# Varying a nanobody against a bacterial Rieske protein

A tryptophan sits on a loop of this bacterial Rieske domain-containing protein, between a proline and a histidine, offering its broad ring to anything that lies against it. The protein is our target, and the site around that tryptophan is mostly loops, bordered by strands and a leucine from a helix. The binder was a nanobody (VHH), varied one residue at a time.

Target sequence: MSDSAPRTRRAWPVAKVDEIPRGGRKVVEVAGRSVGVFNINGTFVAALNVCPHEGAPVCLGRVAGTTLPSSPGEFRWGREGEILTCPWHGWEFDLLTGRALADRRKRLRLYPVTVEDDTIFVTI

Starting nanobody: EVQLVESGGGLVQPGGSLRLSCAASGRTFGIDFMAWYRQAPGKGRELVAGINSGGFANMADSVKGRFTISRDNAKNTLYLQMNSLRPEDTAVYYCVALDLARVVDSLREPDAYDYWGQGTLVTVSS

Here is the predicted structure of the unmutated complex.
């Protein structure tokens, strides 16, 4: 049973580029894991579909912006398309870094993404 | 279309155990997150537990430490092991699933789920 050999990471094909337009995502099973692949303004990001807070399927959440620091009486909205909100307790995560906005010690598990010949690969 | 069929419900005494099963069939390749909902008599539907295709689970506070969710992806089957049952657990238990294309604001909203089984009754009574 026990196999202590170092794990070899591989690049797995998950989708064609045109399957995930800007602002889109696709949730796939890769190497036995549920992984969300997001197109964040032309940059592809892959995240484990597990919220670090309570284990919820975070990659099913809405991607939008967030309120920005502002002066009293002002409302500022920004970072549209970069913030993933977990559908369990509403934790917001910066998809580009993986870090939770409320607690930077919590972060999404991100995986390297490459694109070759219009095919998106995720290394796990 | 996906069909979900629950089984394993029944009558049990407080402190007892039951194991529920949910068989998924049809177009199951589009399913990642599966869950159990329950509805007690005269009450609204509430999320009990969910699990993604990678086996990561989340549990409602009311059942943490007593219930365990699991799944067998090869058989497209979801399980709920219910231990230390209480009269408050009496409900119809539903197997539910989300389509992979779904964007969800809250997992606790019943209308977030695309597929529902017919339910299986669990009665906890002395």
């Amino acid at each position: 049973m026990s196999d202590s050999a170092p794990r070899t990471r591989r690049a797995w094909p998950v989708a064609k580029v045109d399957e995930i337009p800007r602002g889109g995502r696709k949730v796939v099973e890769v190497a036995g894991r549920s992984v969300g692949v997001f197109n964040i303004n032309g940059t592809f990001v892959a995240a484990l579909n597990v919220c670090p807070h309570e284990g919820a399927p975070v990659c099913l959440g809405r991607v939008a912006g967030t309120t920005l620091p502002s002066s009293p009486g002002e409302f500022r909205w920004g970072r549209e398309g970069e913030i993933l909100t977990c559908p369990w307790h509403g934790w917001e995560f910066d998809l580009l870094t993986g870090r939770a906005l409320a607690d930077r010690r919590k972060r999404l598990r991100l995986y390297p993404v490459t694109v070759e010949d219009d095919t998106i690969f995720v290394t796990i | 279309e996906v069909q979900l069929v629950e089984s394993g419900g029944g009558l049990v005494q407080p402190g007892g155990s039951l194991r529920l099963s949910c068989a998924a069939s049809g177009r199951t390749f589009g399913i990642d997150f599966m869950a159990w909902y329950r509805q007690a008599p005269g009450k609204g539907r509430e999320l009990v537990a969910g699990i993604n295709s990678g086996g990561f689970a989340n549990m409602a506070d009311s059942v943490k430490g007593r219930f365990t969710i699991s799944r067998d992806n090869a058989k497209n089957t979801l399980y709920l092991q219910m231990n230390s049952l209480r009269p408050e657990d009496t409900a119809v238990y539903y197997c539910v699933a989300l389509d992979l294309a779904r964007v969800v604001d809250s997992l606790r909203e019943p209308d977030a789920y695309d597929y529902w089984g017919q339910g299986t009754l669990v009665t906890v009574s002395s």

All structures and outcomes here were computed rather than measured, with each variant ranked by how a structure prediction model rated its interface. Residues are numbered sequentially along each chain, without an antibody numbering scheme.

In the starting model, the nanobody's CDR3 loop lay against the tryptophan, W88, and its neighbours P87 and H89, and also reached the target's L60 and R62. CDR1 and CDR2 covered target residues including V27, S34, N49 and P57. Each trial made one change to the parent sequence, meaning the best-ranked design up to that point.

## Trial 1: F to G at position 56

The binder's F56, in CDR2, rested against V50 on a target loop. Changing it to glycine removed the side chain altogether. The variant ranked better and became the parent sequence.

G56 only grazed the target's V50 and G55, so direct contacts do not explain the gain. Glycine allows backbone angles that other residues resist, and it may have let CDR2 settle more comfortably.

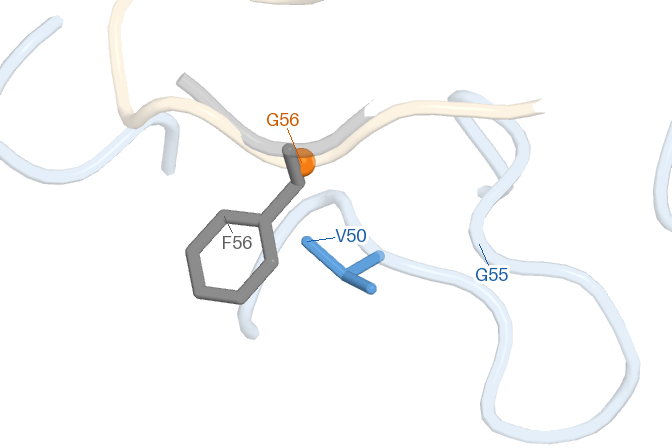
F to G at position 56, with the old side chain in gray, the new residue in orange and the target's V50 and G55 in blue. The close-ups each come from a single predicted structure, whose polar contacts are dashed; the description keeps to bonds found in a majority of the models.

## Trial 2: N to S at position 52

Also in CDR2, N52 lay against the target's S34 and hydrogen bonded to the backbone of its N49. Serine, a shorter polar residue, took its place. This was predicted to weaken binding, and asparagine stayed.

S52 made no consistent contact with the target, probably for lack of reach. Elsewhere the binder's N58 and L98 gained contacts with the target's W88 and L60, respectively, but these apparently did not make up the loss.

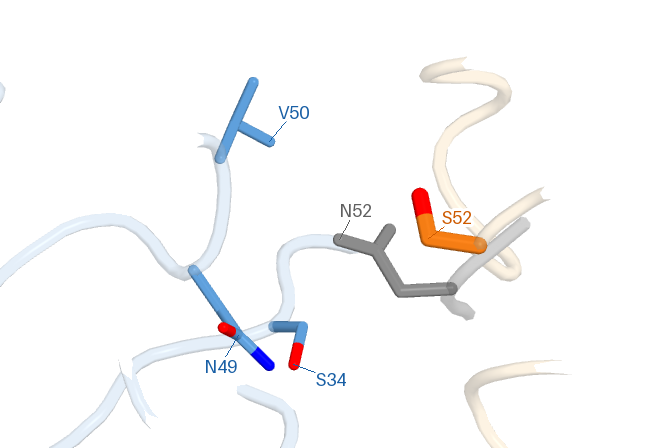
N to S at position 52, beside the target's S34, N49 and V50.

## Trial 3: F to Y at position 33

In the parent sequence, F33 of CDR1 leaned on the target's P57. Tyrosine added a hydroxyl to the ring. Predicted affinity was higher, and Y33 was carried forward with G56.

The new ring touched both P57 and L60 of the target. Other binder residues engaged too: A57 formed a backbone hydrogen bond with the target's G55, N58 met W88, and L98 met L60. The hydroxyl had no evident hydrogen bond partner on the target, so the benefit may have come from better seating of the surrounding loops.

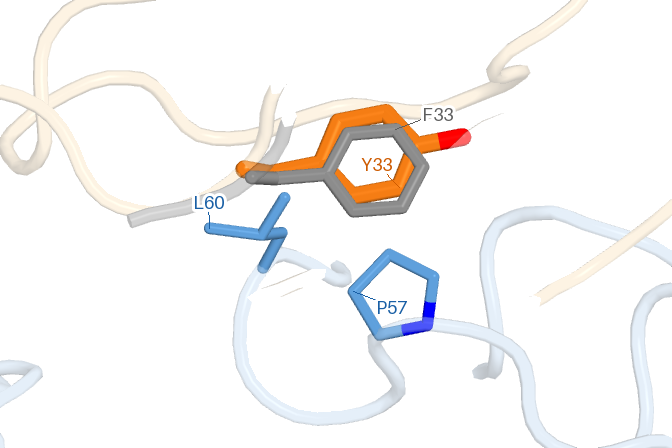
F to Y at position 33, with the target's P57 and L60.

## Trial 4: L to E at position 98

L98, in CDR3, now sat against the target's helical L60. It was changed to negatively charged glutamate. By the model, this variant was far less likely to bind, and it was dropped.

The nanobody could no longer be placed reliably on the target, leaving no contacts to interpret. A plausible cause is the cost of stripping water from a carboxylate beside a hydrophobic side chain.

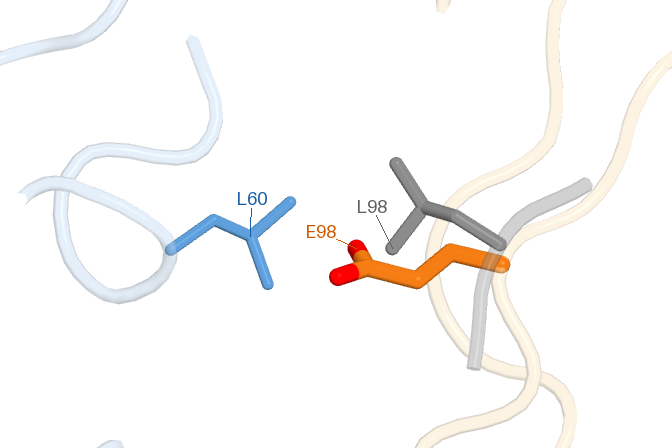
L to E at position 98, overlaid on the parent's pose near the target's L60.

## Trial 5: V to W at position 103

V103 of CDR3 touched R62 on a target loop. Replacing it with the much larger tryptophan left the ranking about the same, so the parent sequence kept valine.

W103 spread across the target's R25, G61 and R62. CDR2 gained contacts with the target's A56 and P57, while the binder's V104 lost its packing against L60. There seemed to be room for bulk here, but little reward for it.

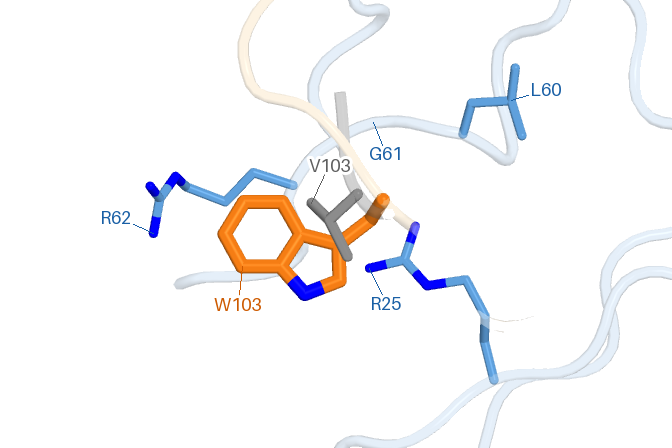
V to W at position 103, among the target's R25, L60, G61 and R62.

## Trial 6: A to P at position 57

The backbone of A57, in CDR2, hydrogen bonded to that of the target's G55. With proline in this position, the design ranked far worse and was set aside.

The new proline only brushed the target's E54 and G55, and the hydrogen bond was gone. The binder's N58 also lost contact with W88, and its L98 with L60. Proline lacks an amide hydrogen and restricts the backbone, and either property could have upset the fit between the two loops.

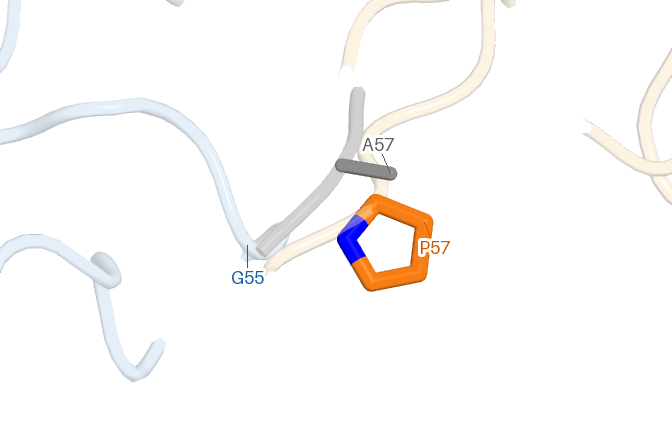
A to P at position 57, next to the target's G55.

## Trial 7: N to Q at position 52

This trial returned to the binder's N52, which touched the target's S34 and bonded to the N49 backbone. Glutamine offered the same amide on a chain one carbon longer. Predicted affinity was much lower, and the change was not kept.

Q52 still bonded to N49, but it lay against the target's P57 instead of S34. In CDR1, D32 lost its contact with V27 and Y33 its contact with L60. The extra length may have preserved the bond only by pushing the neighbouring loop out of place.

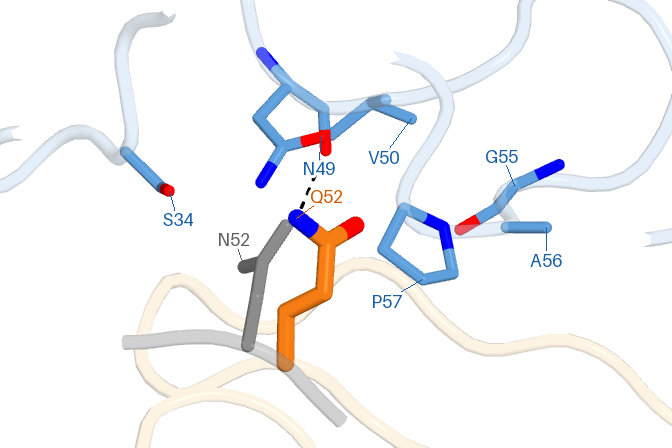
N to Q at position 52, with target residues including S34, N49 and P57.

## Trial 8: V to Y at position 104

V104 of CDR3 nestled against the target's L60 and P87, and shared a backbone hydrogen bond with L60. Substituting tyrosine was predicted to weaken binding sharply, so valine remained.

Y104 kept both interactions with L60 but no longer touched P87. The binder's D32, Y33 and A57 also lost contacts with the target's V27, L60 and G55, respectively. Such scattered losses suggest that the ring was too large for the space and shifted the nanobody.

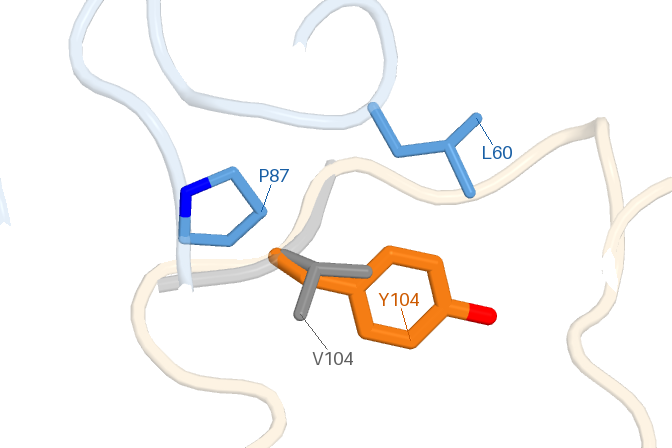
V to Y at position 104, alongside the target's L60 and P87.

## Trial 9: Y to L at position 33

The binder's Y33, resting on the target's P57 and L60, was changed to leucine, which is hydrophobic but has no ring. The result ranked far worse, and the parent sequence retained tyrosine.

L33 touched the same target residues. Next door, the binder's D32 lost contact with V27, while its R108 gained a hydrogen bond to H89. These shifts hardly explain so large a drop. Since tyrosine and phenylalanine were both tolerated, a flat aromatic face probably suits this surface better than a branched chain.

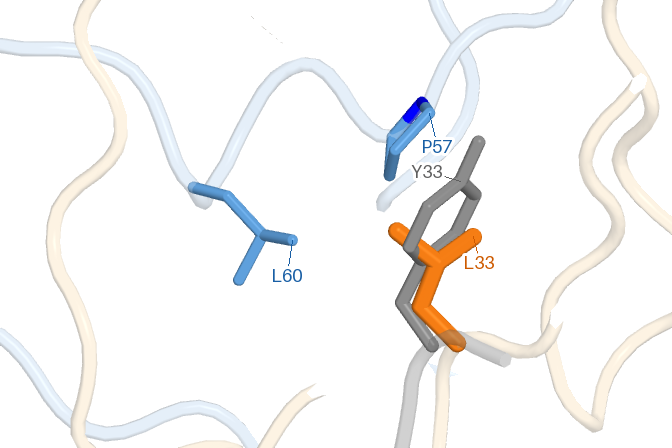
Y to L at position 33, shown with the target's P57 and L60.

## Trial 10: L to I at position 107

L107 of CDR3 sat among the target's P57, P87 and W88, with a backbone hydrogen bond to P87. Isoleucine moved the side chain's branch one carbon closer to the backbone. The model judged this variant less likely to bind, and leucine was retained.

I107 preserved all those interactions. Farther off, the binder's A57 lost its bond to G55 and its L98 lost contact with L60, though V103 reached the target's R25. The cluster of target rings may be sensitive to shape as well as hydrophobicity.

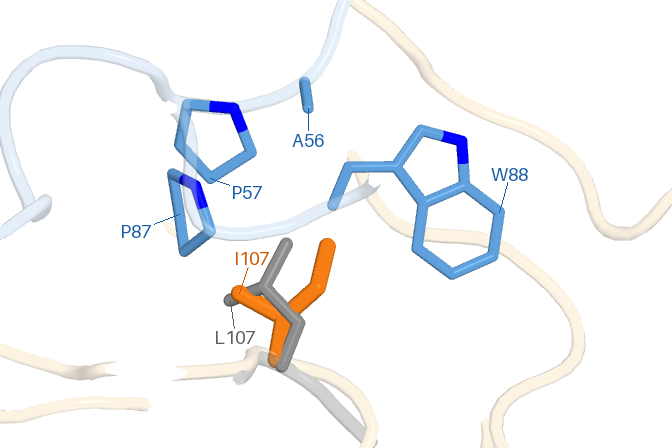
L to I at position 107, with the target's A56, P57, P87 and W88.

## Trial 11: V to F at position 103

The binder's V103, in contact with the target's R62, was next changed to phenylalanine. Predicted affinity was essentially unchanged, and the parent sequence stood.

F103 touched the target's R25, G61, R62 and V63. Among other shifts, the binder's L100 and R102 gained backbone hydrogen bonds to R25, while its L98 lost contact with L60. As with tryptophan, a wider footprint brought no advantage, perhaps because packing here contributes little to the interface.

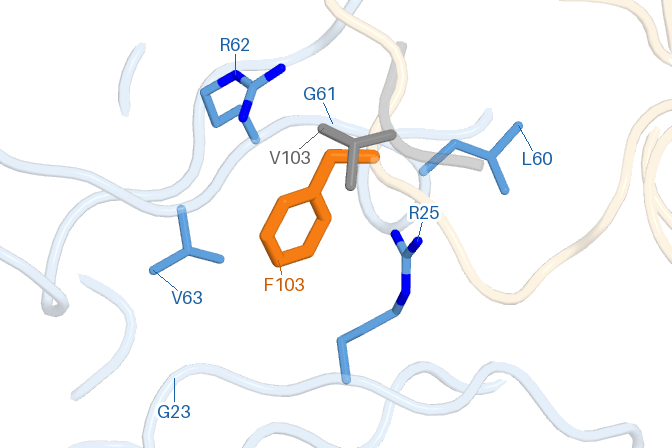
V to F at position 103, near target residues including R25, G61, R62 and V63.

## Trial 12: L to S at position 107

Small, polar serine replaced the binder's L107, which had been lodged against the target's P57, P87 and W88. This design ranked far worse and went no further.

The model found no dependable arrangement for the complex. Serine could in principle make the same backbone hydrogen bond, so the missing hydrophobic bulk is the likelier cause. Read alongside isoleucine, it suggests that reshaping this side chain was costly and removing most of it costlier still.

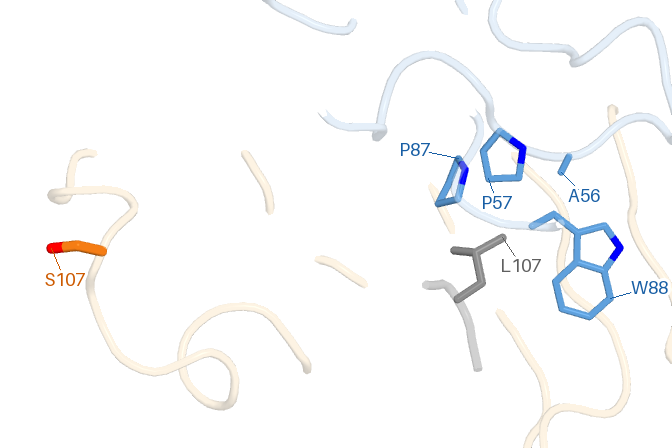
L to S at position 107, superimposed on the parent's pose with the target's A56, P57, P87 and W88.

## Trial 13: N to L at position 52

The binder's N52, with its contact to the target's S34 and bond to the N49 backbone, was changed to leucine, similar in shape but nonpolar. Predicted affinity was lower, so asparagine stayed again.

L52 lay against the target's N49 and P57 without the hydrogen bond. The binder's D32 lost contact with V27, and its L98 with L60. Taken together, serine, glutamine and leucine suggest that this position favors a polar group at just asparagine's reach.

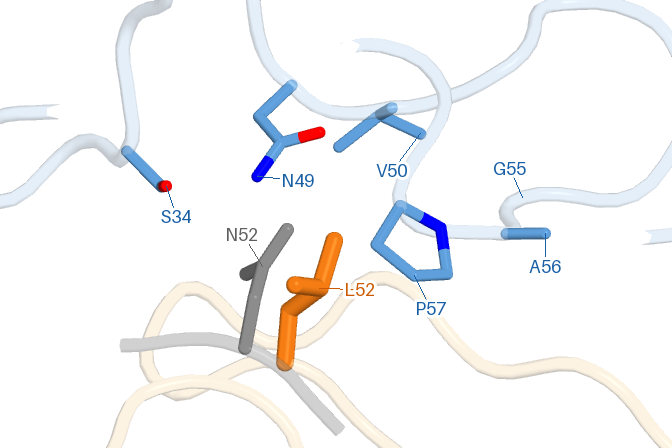
N to L at position 52, amid target residues including S34, N49 and P57.

## Trial 14: V to D at position 103

Aspartate brought a negative charge to the spot where the binder's V103 touched the target's positively charged R62. The change was predicted to weaken binding greatly and was discarded.

D103 formed a salt bridge with a different target arginine, R25, and left R62. The binder's R108 lost its hydrogen bond to the W88 backbone and its L98 lost contact with L60, although D32 gained a bond to N49. The new pairing may have tugged CDR3 out of position, or failed to repay the cost of partly burying a charge. Valine, tryptophan and phenylalanine would have avoided both problems.

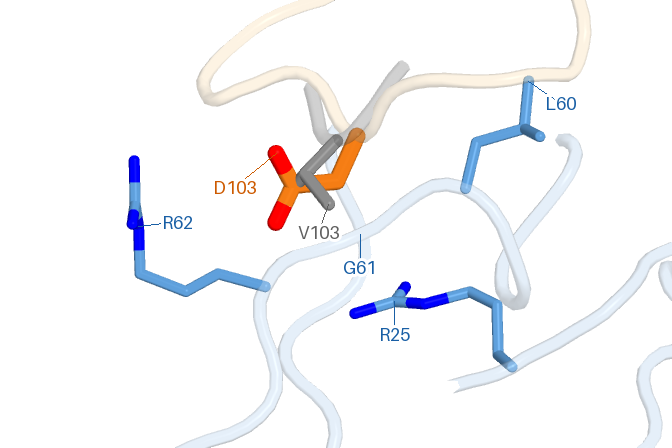
V to D at position 103, with the target's R25, L60, G61 and R62.

## Trial 15: L to I at position 98

L98 of CDR3, lying against the target's L60, was changed to its isomer isoleucine. The variant was more likely to bind, by the model, and became the parent sequence.

I98 made only glancing contact with L60, while the binder's R108 regained its hydrogen bond to the target's H89. The local contacts do not account for the gain. Isoleucine may have supported a more favorable CDR3 shape while, unlike glutamate, keeping the area nonpolar.

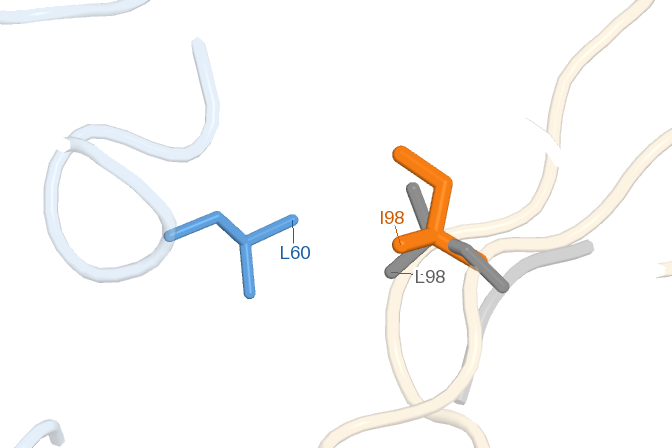
L to I at position 98, beside the target's L60.

## The final design

The best design carried three changes: F to Y at position 33, F to G at position 56 and L to I at position 98. It ranked far better than the starting nanobody, and its interface was predicted with confidence.

Final nanobody: EVQLVESGGGLVQPGGSLRLSCAASGRTFGIDYMAWYRQAPGKGRELVAGINSGGGANMADSVKGRFTISRDNAKNTLYLQMNSLRPEDTAVYYCVAIDLARVVDSLREPDAYDYWGQGTLVTVSS

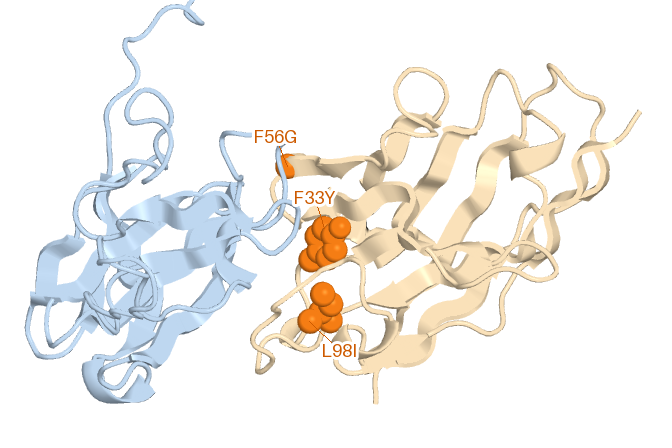
The whole final complex, with the target in pale blue, the binder in pale orange and the side chains that differ from the start as orange spheres.

## What this target wants from a binder

The predictions favor a closely fitted hydrophobic center. In the binder, that means leucine at 107 against the target's P57, P87 and W88, compact valine at 104 against L60 and P87, and an aromatic ring at 33, preferably tyrosine, over P57 and L60. Positions 104 and 107 also fasten CDR3 to the target through backbone hydrogen bonds. Glycine at 56 and isoleucine at 98 were preferred despite scant contact, possibly for their effects on loop shape.

Around that center, the model favors asparagine at binder position 52, bonded to the target's N49 backbone. The final design also had salt bridges from its K64 to the target's E54 and from its D105 to R62, with hydrogen bonds from its D32 to S34 and from its R108 to W88 and H89. The binder's L47 and N58 lay against W88 as well. Apart from 52, these positions were never varied, so their importance is untested.

The predictions argue against acidic residues at binder positions 98 and 103, proline at 57, leucine at 33, a large ring at 104, a small polar residue at 107, and a shorter, longer or nonpolar side chain at 52. Position 103 accepted large aromatic rings without benefit: on this target, the fit of each side chain appeared to matter more than how much surface it touched.